The binder has to cover a helical surface that mixes charge with grease. On this four helix bundle protein from Acidobacteriota, arginines, lysines and acidic side chains lie close to exposed leucine, isoleucine and methionine, so a partner must bury nonpolar surface without stranding the charges beside it. All structures here are computed, and every shift in binding is a prediction that no measurement has checked.

Target sequence: MQWILALTLAIDLAGVQSEPNLEKRSEMALDYANQALDAARESYSRGEFEQTQAQLEDVGASVDVAYQALEKTGKDPRRSPKFFKRAELRTRELLRRLDGLLQTVSFADRDVVEKVHARVAAVHDNLLEGIMSKGK

Starting minibinder: SEHVLMVLYNQSLSSMEKRKEFEKMKKDYLKKENKSEEDELIIKVADAALNGTDEELDKAIDAYLDYVLSQ

A model of the two together, with the target as the first chain:
Amino acid sequence: MQWILALTLAIDLAGVQSEPNLEKRSEMALDYANQALDAARESYSRGEFEQTQAQLEDVGASVDVAYQALEKTGKDPRRSPKFFKRAELRTRELLRRLDGLLQTVSFADRDVVEKVHARVAAVHDNLLEGIMSKGK
Amino acid sequence: SEHVLMVLYNQSLSSMEKRKEFEKMKKDYLKKENKSEEDELIIKVADAALNGTDEELDKAIDAYLDYVLSQ
């Protein structure tokens, strides 16, 4: 029984995707993105490069899940801004953290970090466009 | 205007290119005789991007986005 409870406490994207409340799902996905980036930094410091790459890919995937959840609400960011503003700020912070990581990784490892940075940047651009759109 | 944030987050611009764009933007906006509230917020974002801390930049961006959302 205890090992089953320990397994159910592990966070993954499948668990995030099962959350029926879309705004809560988005927040859980952004939480997981930050946790994956923390784990990637730790794995990198230990020389575990395959695990680092997998964890960085989880950062990008989690940010996509967060944005897709907010899109599925059908809400207008200008009328219901709360969670769109939070997602914009949280992706803005992730980009800053990824820029910092780019400065610490070796030349050989920059490509995987740049790829994830571009993926997060695309979501951040979409969030800004929604907040700033005057055509609503 | 959307210009200041488009420059800030433009993945095709180097940091040096972004600095030149922000310097030009500040110069152009500071010349205006009758600055709107939006113009003043744009100037603050550009100035924080050039000279500010991450926290100062975040505060300026948040103020600009809050202004946009109030319109």
């Amino acid at each position: 029984m205890q090992w089953i409870l320990a397994l159910t406490l592990a966070i993954d994207l499948a668990g995030v995707q099962s959350e029926p409340n879309l705004e809560k799902r988005s927040e859980m996905a952004l939480d997981y993105a930050n946790q994956a980036l923390d784990a990637a930094r730790e794995s990198y410091s230990r020389g575990e490069f395959e695990q680092t790459q997998a964890q960085l890919e989880d950062v990008g995937a989690s940010v996509d899940v967060a944005y897709q959840a907010l899109e599925k609400t059908g809400k207008d960011p200008r009328r219901s801004p709360k969670f769109f503003k939070r997602a914009e700020l949280r992706t803005r912070e992730l980009l800053r953290r990824l820029d910092g990581l780019l400065q610490t990784v070796s030349f050989a490892d920059r490509d995987v970090v740049e790829k994830v940075h571009a993926r997060v940047a695309a979501v951040h651009d979409n969030l800004l466009e929604g907040i700033m759109s005057k055509g609503k | 205007s959307e210009h200041v944030l488009m420059v800030l987050y433009n993945q095709s611009l180097s940091s040096m290119e972004k600095r030149k764009e922000f310097e030009k933007m500040k110069k152009d906006y500071l010349k205006k005789e009758n600055k709107s509230e939006e113009d003043e917020l744009i100037i603050k974002v550009a100035d924080a991007a050039l000279n500010g801390t991450d926290e100062e930049l975040d505060k300026a961006i948040d103020a600009y986005l809050d202004y946009v959302l109030s319109q």

Residues numbered up to 71 belong to the binder, and all higher numbers to the target. The binder docks mainly through helix 4, with help from helix 1 and nearby loops. Each variant is built on, and compared with, the baseline: the best design so far.

Variant D54L+L69R is annotated as strongly affinity-lowering in the prediction. Binder D54 forms a salt bridge with target R96, while L69 rests against R78, P81, K85 and I131. The variant cannot be placed reliably on the target. Leucine cannot pair with R96, and arginine brings positive charge toward R78 and K85, so either mutation could be responsible.

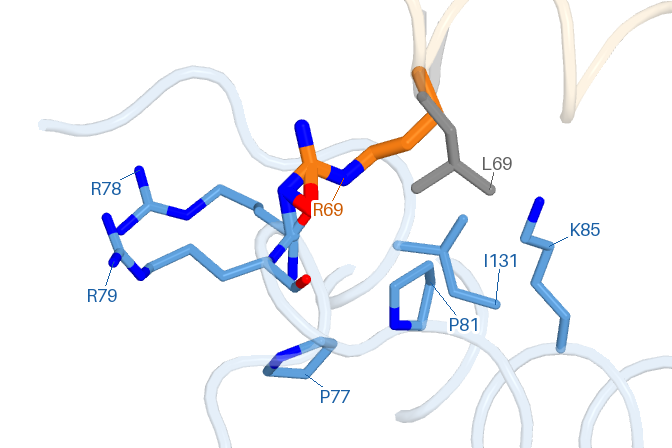
L69R near target R78, P81, K85 and I131, with the old side chain in gray, the new one in orange and target residues in blue. Dashes in these pictures mark polar contacts in a single prediction; the text counts only contacts that most of the models share.

Following L69I+Q71N, the binder is predicted to bind more tightly. I69 keeps target P81, K85 and I131 but gives up R78. The terminal N71 grazes R78, as glutamine did, and now also K134. A branched nonpolar side chain may fit this patch well, though the gain cannot be split between the mutations. Both enter the baseline.

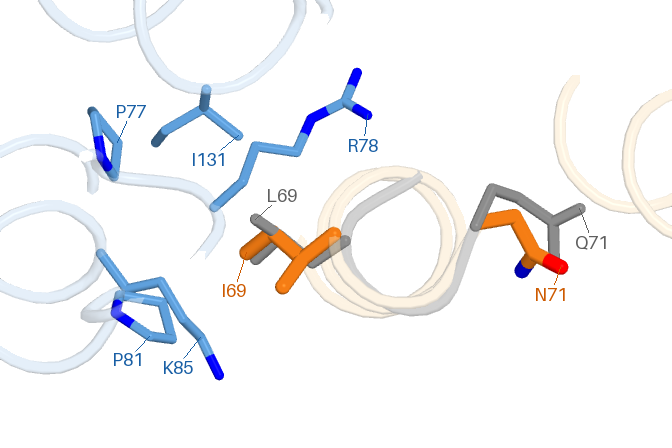
L69I+Q71N with target R78, P81, K85 and I131.

For S1D+D54E, the model expects binding to fall sharply. Position 1 loses a faint touch on target M132, while E54 retains both the packing and the salt bridge with R96. The contacts do little to explain so large a drop. Glutamate's extra length or the new N-terminal charge may be costly.

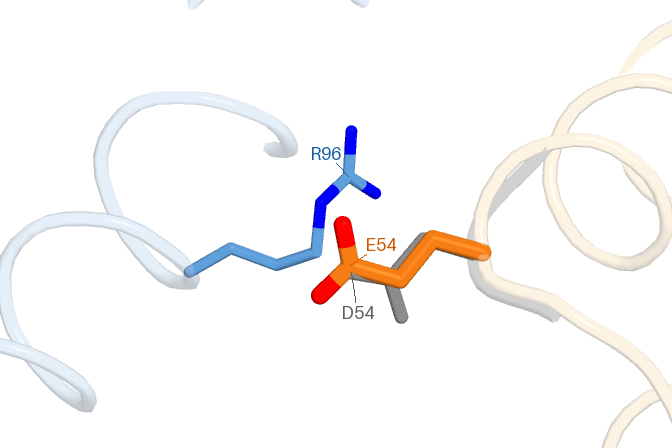
D54E beside target R96.

Scoring Q11Y+I61R suggests much poorer binding. Y11 leaves target A121 for R92, L95 and H124. R61 pairs with E88, but it also sets a positive charge against R92, where isoleucine offered only nonpolar packing. Binder D62 loses its salt bridge to R92 and Y9 loses H124, so the new contacts appear to come at the expense of established ones.

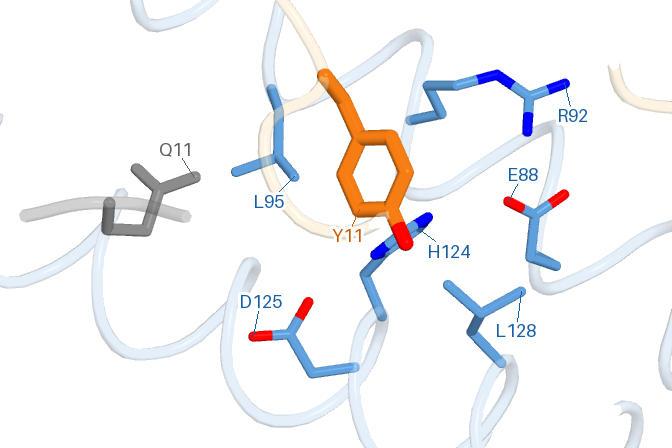
Q11Y near target R92, L95 and H124, with the old binder laid onto the new pose.

Incorporating D54N+D58E is predicted to reduce affinity greatly. In the baseline both aspartates pair with target R96, and D58 also reaches R92. The variant has no dependable bound arrangement. One mutation removes a charge and the other lengthens its carrier, which plausibly upsets the pairing with these arginines.

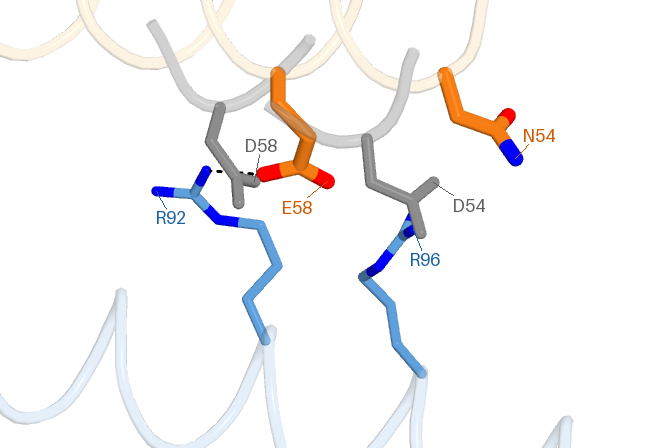
D54N+D58E with target R92 and R96.

Variant Q11H+Y67F is computed to be affinity-enhancing. H11 stays against target A121 and adds a hydrogen bond to D125, which a compact polar ring is well suited to make. Position 67 has no lasting target contact with either side chain, while binder L65 trades E88 for nonpolar M132. The hydrogen bond is a likely contributor, but it is not tested alone. Both mutations are carried forward.

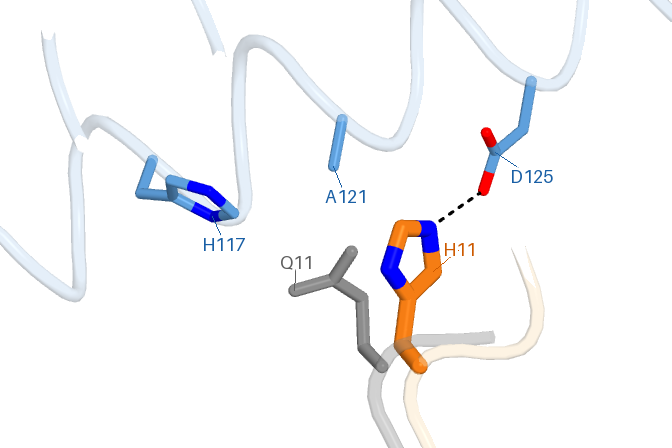
Q11H with target H117, A121 and D125.

Following D58E+I61N, the binder is expected to bind far less tightly. Baseline D58 bridges target R92 and R96 despite lying near the acidic E93, and I61 lies against R92. No convincing complex emerges for the variant. Glutamate may be too long for this crowded spot, and asparagine offers less nonpolar cover for the arginine's aliphatic stem.

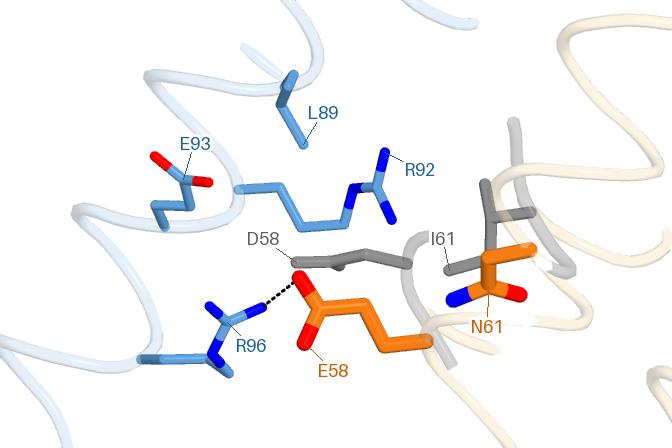
D58E+I61N among target L89, R92, E93 and R96.

For D54G+D58T, the model expects a steep fall in binding. These mutations remove both carboxylates serving target R96, one of which also serves R92, and the docking becomes uncertain. Lost charge pairing is the simplest reading, although glycine could also loosen helix 4.

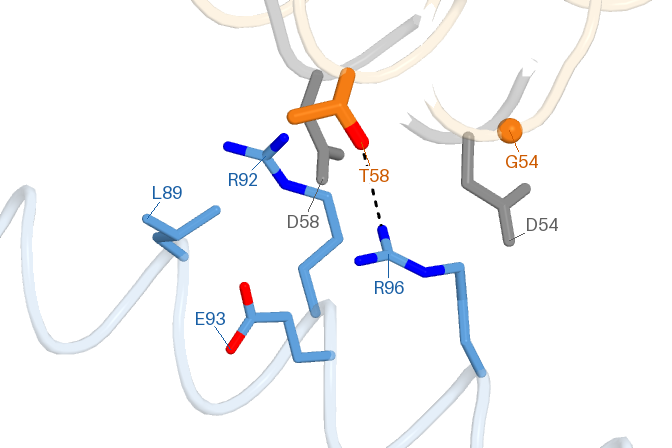
D54G+D58T near target R92, E93 and R96.

Scoring E21I+K26F suggests essentially unchanged binding. Both positions are on binder helix 2, and neither holds a target contact before or after. Exchanging these two charges for nonpolar groups seems to matter little to the interface. The baseline stays as it is.

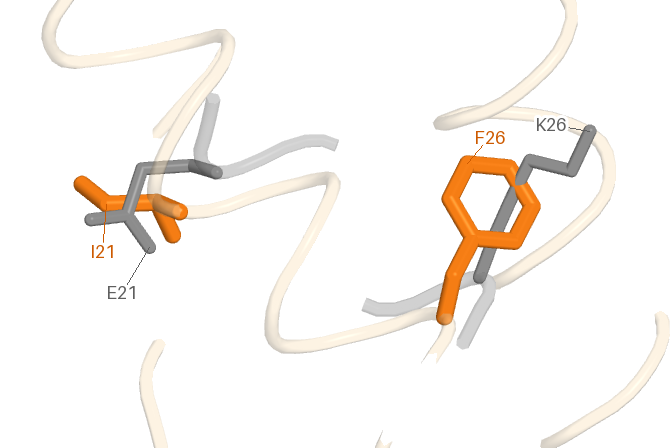
E21I+K26F, with no target residue close enough to draw.

Incorporating Y9F+D58S is expected to reduce affinity sharply. F9 keeps target H124 and L128 and also meets R92. S58 hydrogen-bonds to R92, but the salt bridges to R92 and R96 are gone. Binder H11 also loses its bond to D125, and L65 slips off I131 and M132. Neutral hydrogen bonds may be a poor substitute for charge here, though the missing tyrosine hydroxyl could count too.

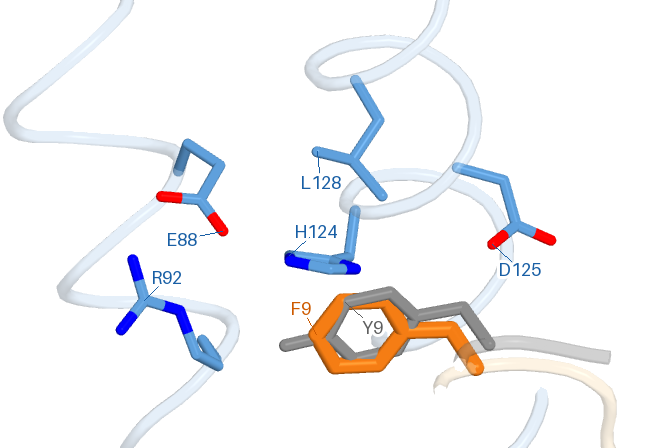
Y9F with target R92, H124, D125 and L128.

Variant D62R+N71Q is predicted to be strongly affinity-lowering. Baseline D62 pairs with target R92 while sitting near the like-charged E88, and N71 makes a backbone hydrogen bond to K134 in this comparison. The variant's position on the target is unresolved. Arginine might suit E88, but it would face R92 and nearby K85, probably a bad trade. The return to glutamine at 71 may add to the loss.

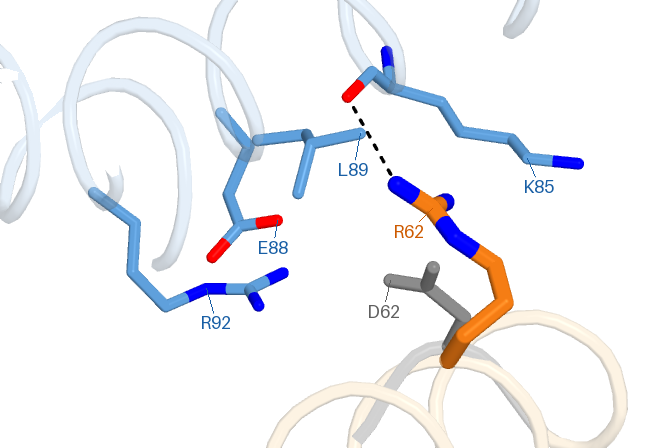
D62R among target K85, E88, L89 and R92.

Following Y9W+Y64F, the binder is modelled as binding less tightly. W9 holds target L128 but loses H124, whereas F64 keeps the contact with M132. Binder D62 switches its salt bridge from R92 to K85. The larger indole may fit less neatly than tyrosine, but the loss of the hydroxyl at 64 cannot be excluded as a cause.

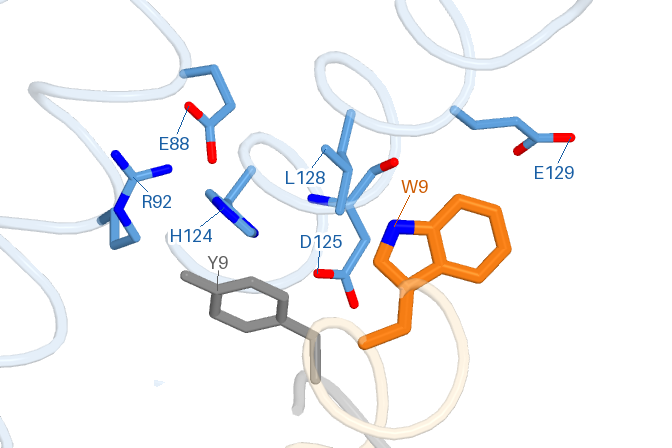
Y9W with target R92, H124 and L128.

For D58G+V68M, the model expects binding to fall a long way. G58 makes only a backbone hydrogen bond to target R92, in place of two salt bridges. M68 preserves the backbone bond to R78 but not valine's packing on M132, and binder Y64 loses M132 as well. Both the charged and the nonpolar parts of the interface thin out, and either could explain the drop.

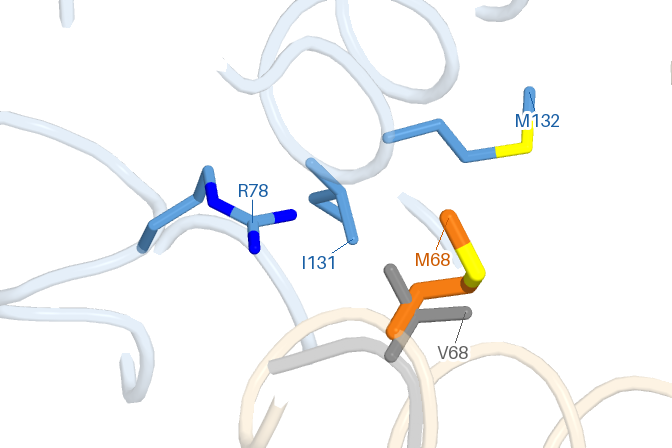
V68M with target R78, I131 and M132.

Scoring E21I+A46L suggests better binding. Neither position, on binder helices 2 and 3, makes a sustained target contact with its old or new side chain, so the contacts give no explanation. Improved packing within the binder is one possibility. E21I was neutral alongside K26F, which hints at A46L without isolating it. Both mutations join the baseline.

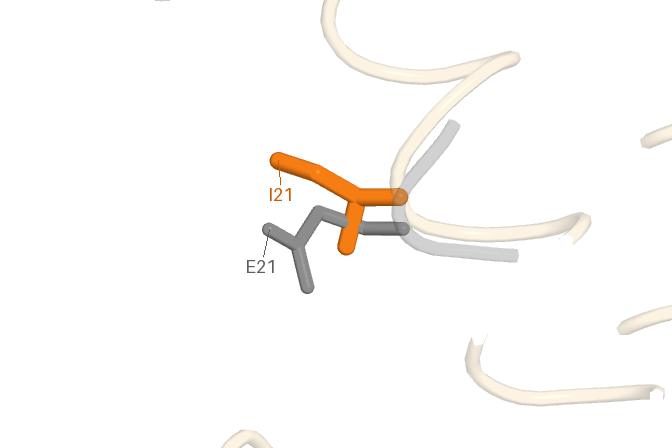
E21I, with no target residue near enough to be shown.

Incorporating Y9R+I61L is computed to reduce affinity markedly. Baseline Y9 spans target R92, H124 and L128. R9 keeps the latter two and gains a salt bridge to D125, but leaves R92. L61 still lies against R92, while binder L65 loses M132. The added salt bridge does not rescue the pair, perhaps because a flexible cation covers this partly nonpolar surface less well than a ring.

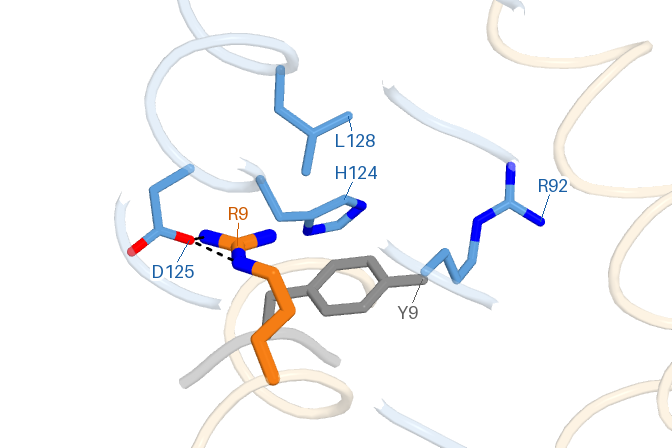
Y9R with target R92, H124, D125 and L128.

Variant L5F+D66E is annotated as strongly affinity-lowering by the calculation. F5 keeps target L128 and adds M132, which binder E2 now touches too. E66 preserves the salt bridge with K85. The contacts do not account for this result, and they show that touching more of the target need not improve predicted binding.

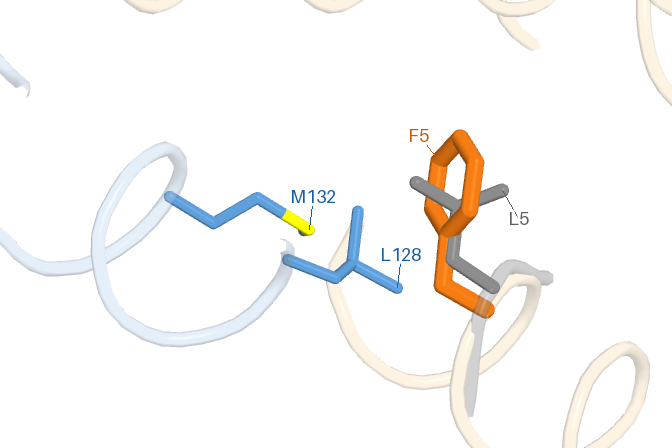
L5F beside target L128 and M132.

Following L65H+N71Q, the binder is predicted to bind much less tightly. L65 covers the nonpolar trio of target L128, I131 and M132, whereas H65 keeps only I131 and meets E88. Binder L5 moves from L128 to M132, and Q71 grazes K134 but no longer R78. A polar ring is probably a poor match for the hydrophobic patch, though the terminal change is not separated from it.

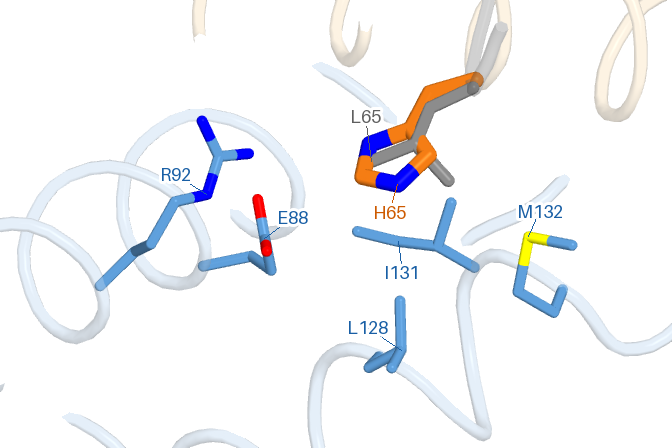
L65H with target E88, L128, I131 and M132.

For L65Q+I69K, the model expects a large fall in binding. L65 and I69 together cover target P81, K85, L128, I131 and M132, and without them no reliable pose is found. Glutamine puts an amide against nonpolar side chains, and lysine brings positive charge close to K85. Both changes plausibly work against burial of this surface.

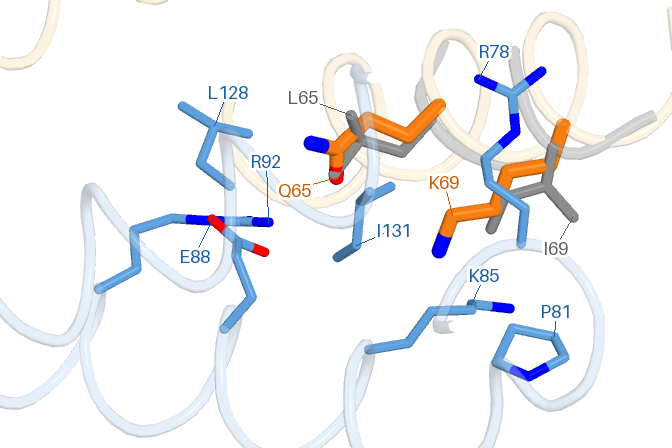
L65Q+I69K near target P81, K85, L128 and I131, with the variant laid onto the earlier design's pose.

Scoring Y9V+D66I suggests far poorer binding. V9 touches target H124, D125 and L128 but no longer reaches R92. I66 loses the salt bridge to K85 and finds no other partner, although binder D62 picks up K85. H11 loses its bond to D125, and I69 comes off K85. A smaller side chain at 9 and a missing charge at 66 are both credible causes.

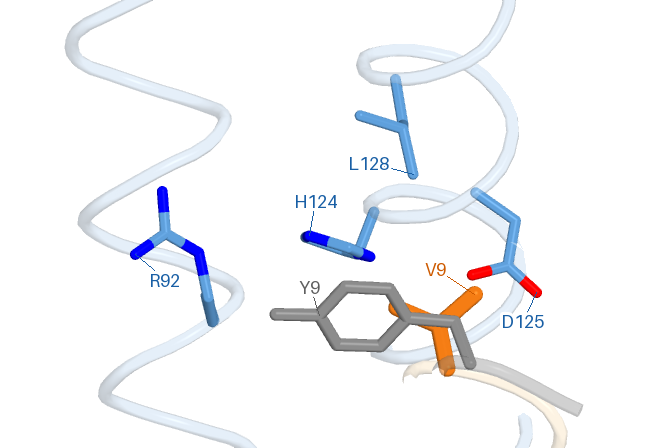
Y9V with target R92, H124, D125 and L128.

The best design overall carries Q11H+E21I+A46L+Y67F+L69I+Q71N. It is predicted to bind far better than the starting design, and its interface is modelled with confidence.

Final sequence: SEHVLMVLYNHSLSSMEKRKIFEKMKKDYLKKENKSEEDELIIKVLDAALNGTDEELDKAIDAYLDFVISN

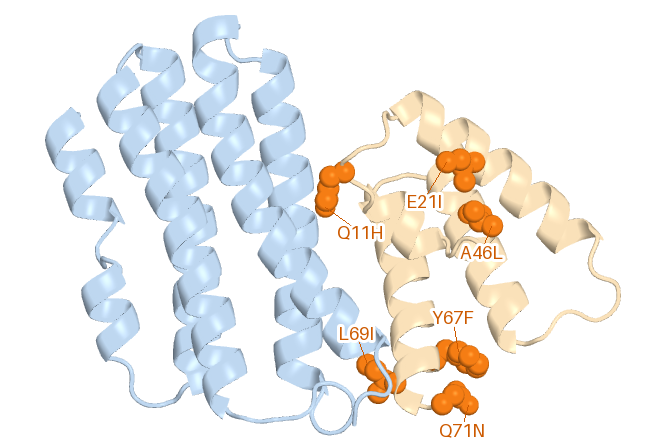
The whole final complex, with the target in pale blue, the binder in pale orange and side chains that differ from the start as orange spheres.

The predictions favor a binder whose helix 4 presents acids to the target's basic residues and nonpolar side chains to its hydrophobic patch. Aspartates at binder 54, 58, 62 and 66 pair with target R96, R92 and K85. Every variant that replaces one fares much worse, even with glutamate, although each carries a second mutation. Alongside the acids, I61 lies against R92, while Y64, L65, V68 and I69 cover the surface formed by P81, L128, I131 and M132.

From the other side of the binder's interface, the predictions favor leucine at 5 against target L128, tyrosine at 9 across R92, H124 and L128, and histidine at 11 against A121 with a hydrogen bond to D125. I21, L46, F67 and N71 arrive in improved variants with little or no direct contact, so their individual roles remain open. The changes to avoid are positive charge at binder 61, 62 or 69, polar side chains at 65, and the loss or lengthening of the aspartates. An added contact or salt bridge is not by itself a sign of tighter predicted binding, particularly when it displaces existing ones.